A minibinder for a DUF6894 domain-containing protein

Target, a DUF6894 domain-containing protein from Methylobacteriaceae: MTLPRYYFDIEDETVVPDTEGRVLPDRAAARIEALARGADFAADPEKLGGAGVVVVTVRDAPDRVVMRLRLVCQIEDLVD

Starting binder, 81 residues: NNKIPDSKRRVTLIMILEDEDGNVSGRKEVTFENINEYREKLAEAIRELLVKAGVIAEDDDGVRVRVVREGDRRRVIIERV

Co-folded model of the target and the binder:
């Protein structure tokens, strides 16, 4: 019995593949980790790249996606 | 180029969790009046998404969401306690 290893690829303007991964007990833990990694980008919304979109793709094998987080942060300047 | 003050910068956050087939398992969309409100309420919005996605129960005290400063940037920490 082995615990699964999940990989968290992050795309904002470029794709950064996760080559290390993290051992987590189940998919619920993987969802939490994906959100933490995506939310780090949203914590400073003015620092997001172009479209204000971050996608975290979670894999449990090299070609097997098990979930995605899409995070969109849009800033509107309210000019009077 | 004059900088728009934080109080006049409205923020819309959309978070979407998708399964392997592209079906949405959780979605949260929130518009904050300004960047200061966004910073104050981001942790709550993240927690609400986890509840909506069925990852945690509404009253689950085993998961904490915090936003912390690390130098010039902020990080979101989600931890089981």

The site combines a strand with a neighboring helix. The binder's first strand and its flanking loops form backbone hydrogen bonds along target V66 to L78. The binder's helix and fourth strand cover a nonpolar patch on the target helix, formed by I32, L35, A36, A39, A42 and A43. Charged target residues, including R27, D40, D44, E46, R70, E76 and D77, supply salt bridges. All structures and effects on binding described here are computed, and only experiments could confirm them. Each trial modifies the working design, the best one so far.

The first trial, E20D, leaves predicted stability about the same. The shorter binder side chain keeps the salt bridge to target R27, and the backbone still bonds to target V66, so either acid appears to serve.

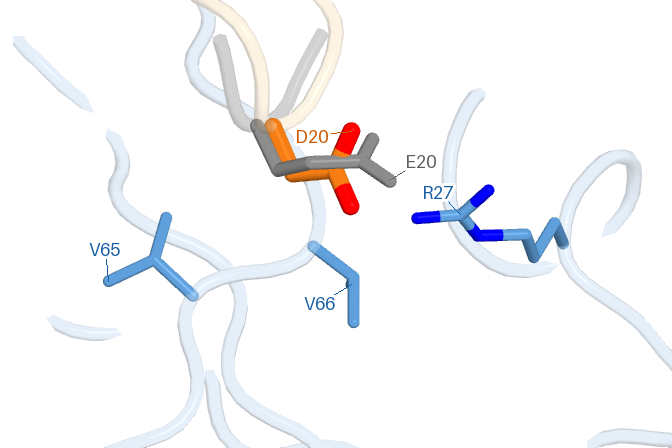
Binder E20D near target R27, V65 and V66, with the old side chain gray, the new one orange and target residues blue. These views use one predicted model apiece and draw its polar contacts as dashes; the text follows the consensus of the predictions, so the two can differ.

With I14V, the modelled interface holds steady. Both residues hydrogen-bond to target V72 through the backbone, an interaction that does not need isoleucine's extra carbon.

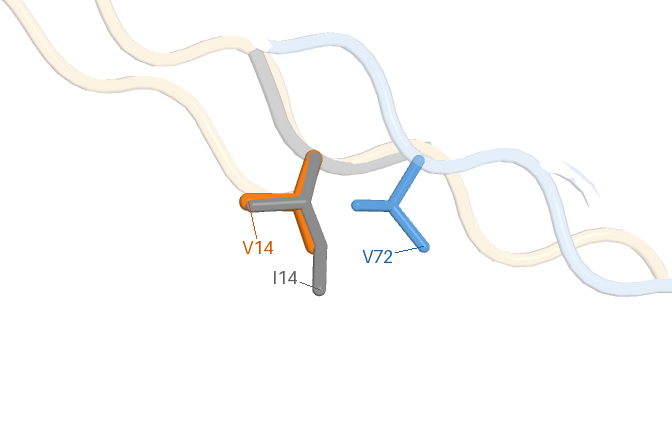
Binder I14V beside target V72.

I4K+R10H+R75N is predicted to destabilize the complex. Binder H10 keeps its backbone bond to target E76 but loses the salt bridge, N75 touches target D40 without pairing charges, and K4 only grazes target D77. Losing the arginines is a plausible cost, despite a new bridge from binder R9 to target E46, but the three effects cannot be separated.

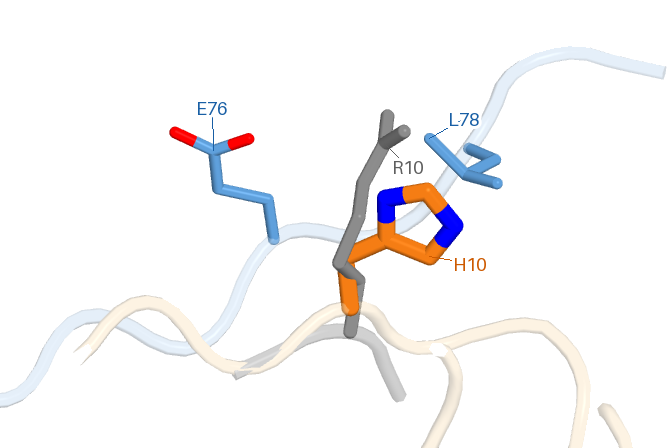
Binder R10H with target E76 and L78.

I4V makes little difference to predicted stability. In this binder loop, valine touches target V79 as well as the original partner, D77, with no evident benefit.

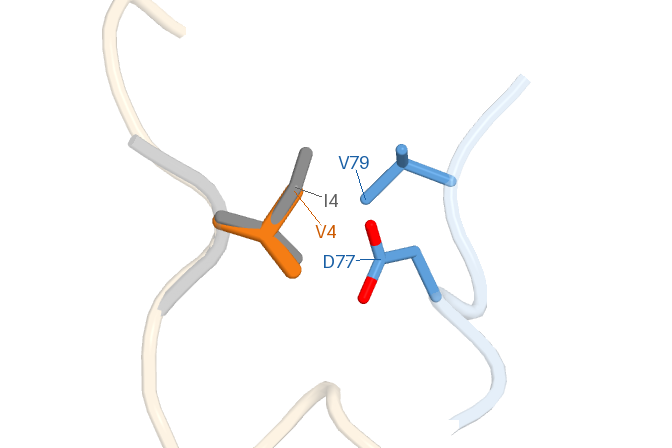
Binder I4V near target D77 and V79.

After D6S+T12I+A45V, the modelled interface is about as good as before. Binder positions 6 and 45 have no lasting target contact with either residue, and position 12 keeps its backbone bond to target Q74.

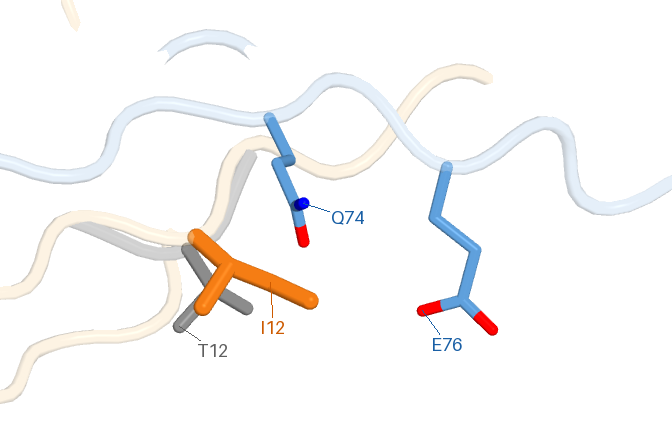
Binder T12I beside target Q74 and E76.

I4L has no clear effect on predicted stability. Leucine rests against target D77 as isoleucine does, while binder L50 slips away from target I32 at no apparent net cost.

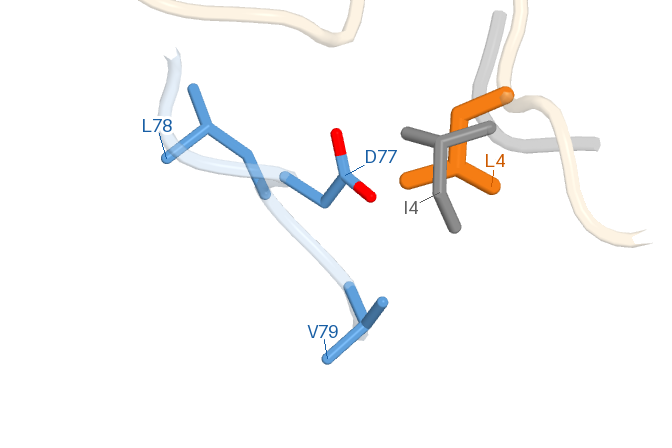
Binder I4L with target D77, L78 and V79.

I4Y leaves the modelled interface at the same level. The ring lies against target D77 and V79, the same partners as valine's, suggesting that size matters little here. The starting binder remains the working design.

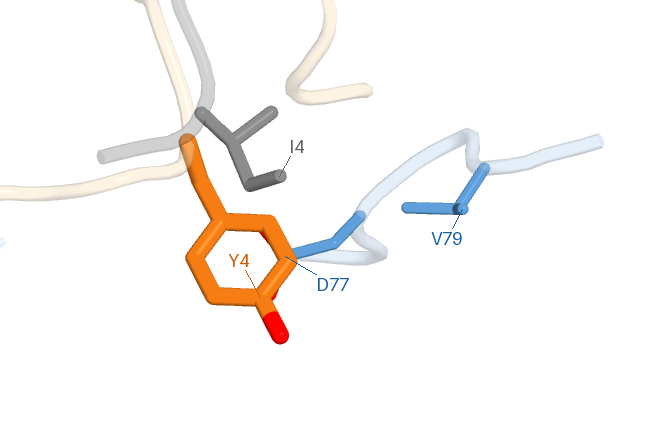
Binder I4Y near target D77 and V79.

I35L is predicted to stabilize the complex. At this position in the binder helix, isoleucine only brushes target E46, whereas leucine settles against target P45. Branching farther from the backbone probably gives a better fit to the nonpolar proline ring. Binder R74 also gains contact with target A43, while binder Y38 and L50 lose target C73 and I32, respectively. The change enters the working design.

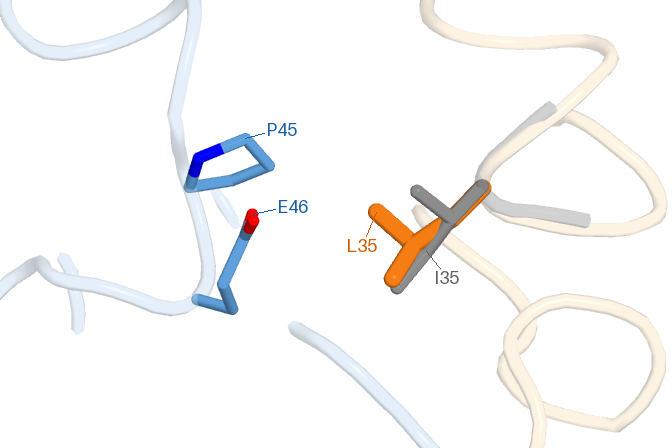
Binder I35L beside target P45 and E46.

With I16M, predicted stability is essentially unchanged. Methionine keeps the backbone bond to target R70 and also lies against that residue, but the added contact brings no clear return and the change is set aside.

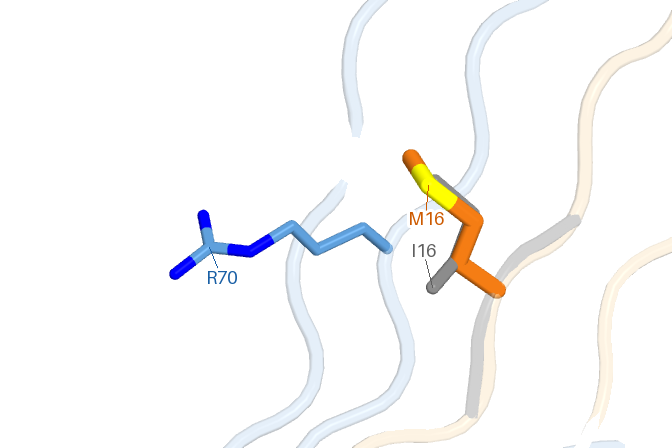
Binder I16M with target R70.

With I46L, the modelled interface improves. In the working design the isoleucine touches target L35, while leucine spans target L35 and A39. Nearby, binder L50 regains target I32 and binder V55 reaches target A28, although binder R74 leaves target A43. Since the two side chains are isomers, a better match of shape between the helices is the likely reason. I46L is carried forward.

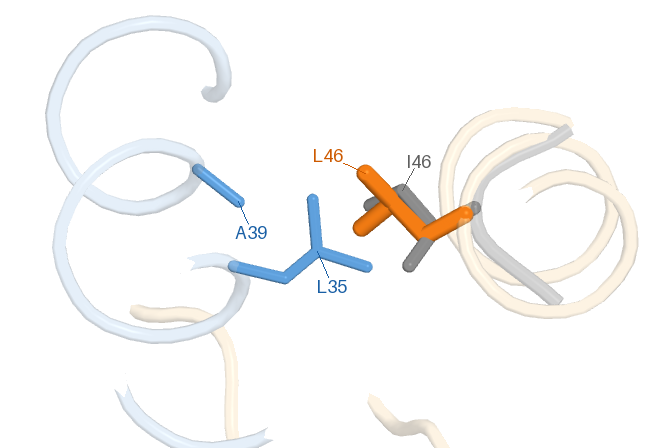
Binder I46L beside target L35 and A39.

K8M+E29P+E58P is predicted to destabilize the complex. Binder M8 adds contact with target L78, and neither proline engages the target. Yet binder L49, L50 and V55 lose target L35, I32 and A28, respectively, even as binder M15 gains target L35 and L69. Proline restricts the backbone and lacks an amide hydrogen, so it may distort the binder, especially at strand position 29. The trial does not isolate that cause.

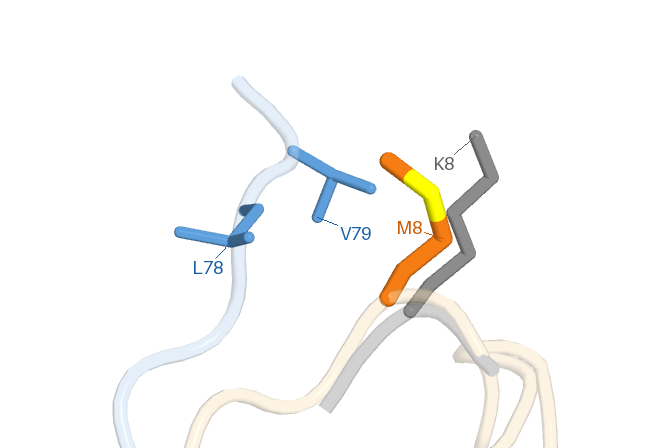
Binder K8M near target L78 and V79.

Under I4V+K8M+L49F, the modelled interface improves. Binder F49 retains leucine's contact with target L35 and extends to L69, linking the target's helix and strand. Binder M8 lies against target L78 while keeping its backbone bond, V4 touches target D77 but no longer V79, and binder D72 gains a salt bridge to target K47. I4V was neutral earlier, so the nonpolar contacts at 49 and 8 are the likelier contributors, though neither is tested alone. All three changes join the working design.

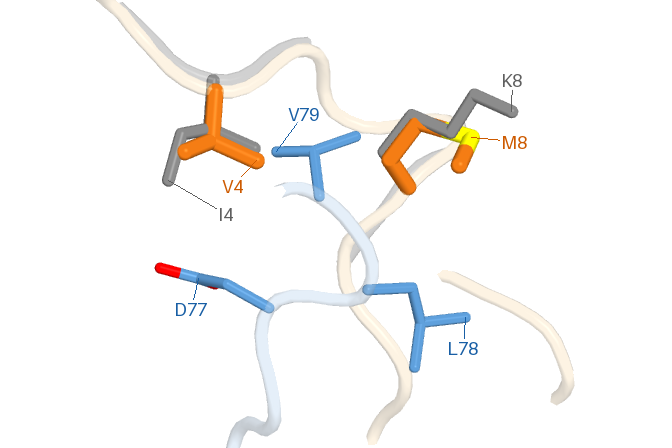
Binder K8M and I4V with target D77, L78 and V79.

Y38A+I56M+R74K is predicted to destabilize the complex severely. Alanine gives up binder Y38's hydrogen bond to the target A42 backbone and its contacts with target A42 and P45. Binder K74 touches target A43 but loses arginine's salt bridge and backbone hydrogen bond with target D44, despite carrying the same charge. Binder position 56 loses only a marginal contact with target I32. The links from binder R39 and D72 to target E46 and K47 also disappear, suggesting that the changes together loosen the network around the end of the target helix.

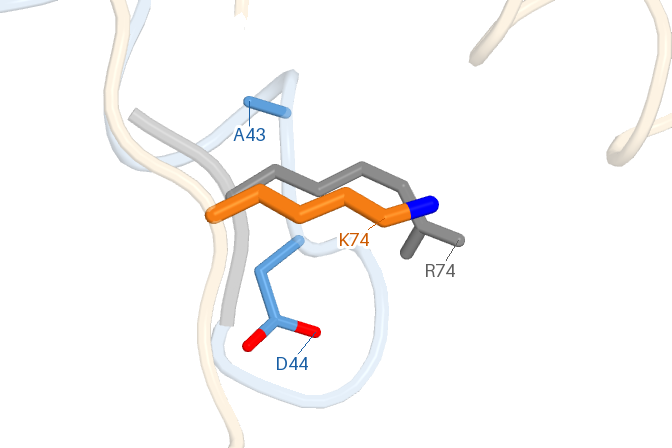
Binder R74K beside target A43 and D44.

With E20R+L46H+V76F, the modelled interface deteriorates sharply. Reversing the charge at binder position 20 removes the bridge to target R27 and the backbone bond to target V66, and puts arginine near the similarly charged target R64. Binder H46 places a polar ring against nonpolar target L35 and A39. Binder F76 touches more of the target helix but may crowd it, as binder D72 and R74 lose hydrogen bonds to target K47 and D44. Any of these could contribute.

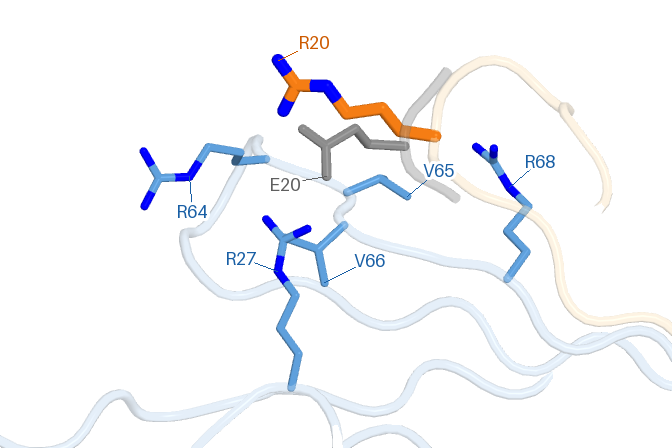
Binder E20R among target R27, R64, V65, V66 and R68.

I14V, tried on the current working design, leaves predicted stability much as it was. Valine loses isoleucine's close fit against target V72 but preserves the backbone bond, which appears to matter more.

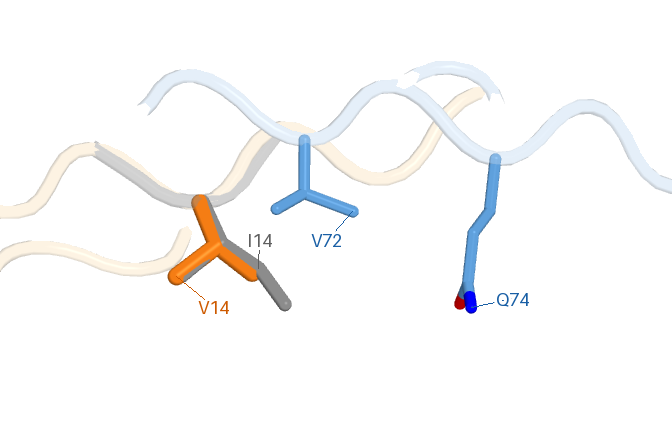
Binder I14V near target V72 and Q74.

V11I is neutral for the modelled interface. Where valine skims target Q74 and I75, isoleucine sits against target P45 and I75. However, binder L35 loses its own contact with P45, and binder I16 and V55 lose contacts with target R70 and A28, so gains and losses may cancel.

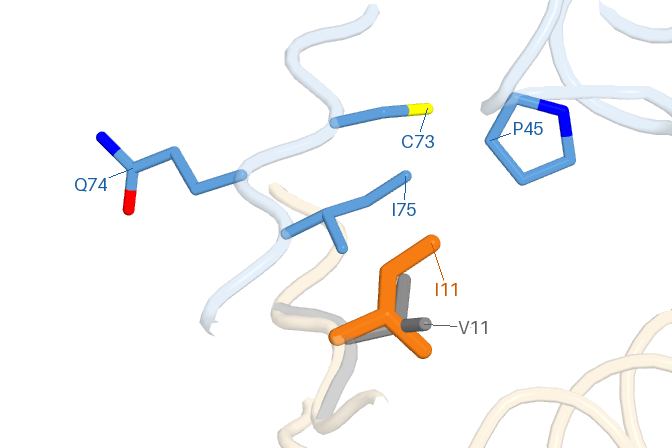
Binder V11I with target P45, C73, Q74 and I75.

R10T+V11N+L17E is predicted to destabilize the complex greatly. Binder T10 and N11 hydrogen-bond to target E76, and E17 forms a salt bridge with target R31, which leucine merely touched. Against this, position 10 loses its salt bridge and backbone pairing with E76, and binder V4 and M8 detach from target D77 and L78. The new polar bonds may not repay the frayed strand pairing and the cost of shedding water, although no single change can be blamed.

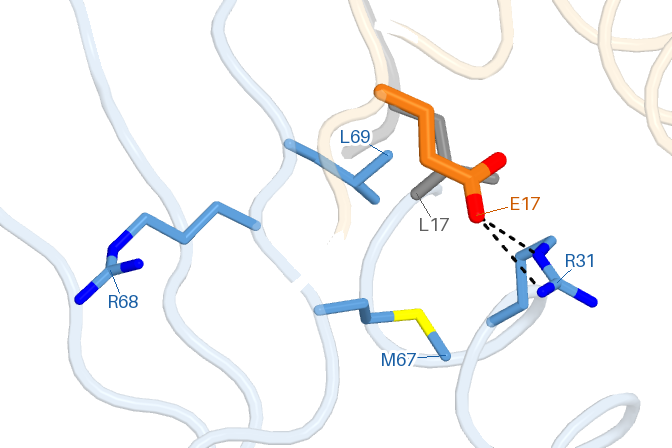
Binder L17E near target R31, M67, R68 and L69.

With L13F, the modelled interface neither improves nor deteriorates appreciably. Leucine hardly reaches target V72 and C73, whereas the ring contacts target A42, L71 and C73. Binder V55 and R74 lose contacts with target A28 and D44, which may offset the gain. The change is not kept.

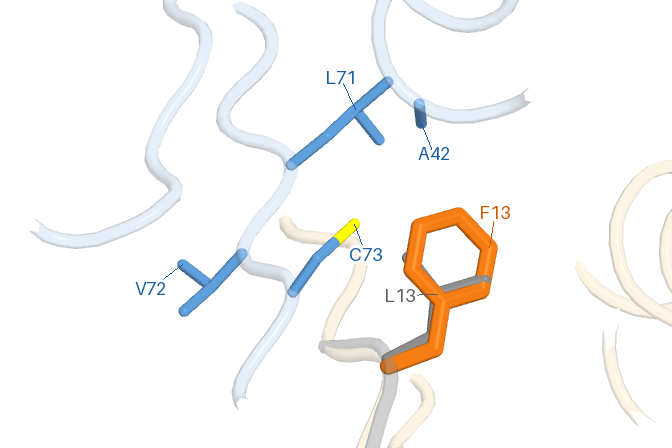
Binder L13F among target A42, L71, V72 and C73.

The best design overall carries I4V+K8M+I35L+I46L+L49F. Its interface is modelled with confidence, and its complex is predicted to be far more stable than the starting one.

Final binder: NNKVPDSMRRVTLIMILEDEDGNVSGRKEVTFENLNEYREKLAEALREFLVKAGVIAEDDDGVRVRVVREGDRRRVIIERV

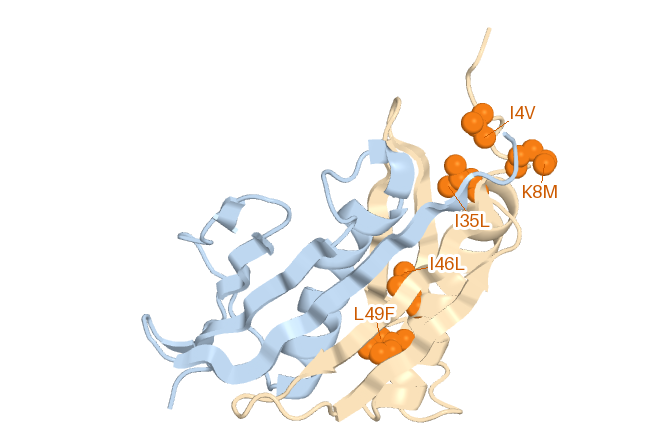
The final complex, with the target pale blue, the binder pale orange and side chains that differ from the start as orange spheres.

The predictions favor a binder that pairs its backbone along target V66 to L78 and covers the adjacent helix with well-fitted nonpolar side chains. Leucine is preferred to isoleucine at binder position 35, facing target P45, and at 46, facing target L35 and A39. Binder F49, spanning target L35 and L69, and M8, against target L78, are supported only as part of a group. Binder L42, L50, V55, V76 and I78 complete the nonpolar face.

Around that face, combined changes suggest keeping binder Y38 against target A42 and P45, an acid at binder position 20 for target R27, and arginines at binder positions 10, 74 and 75 for target E76, D44 and D40. Binder positions 4 and 11 to 14, along with 16, accept the hydrophobic replacements tried but show no gain of their own. The predictions disfavor combinations that remove the polar anchors, bring positive charge near target R64, put polar residues at nonpolar binder positions 11, 17 or 46, or introduce proline into a binder strand.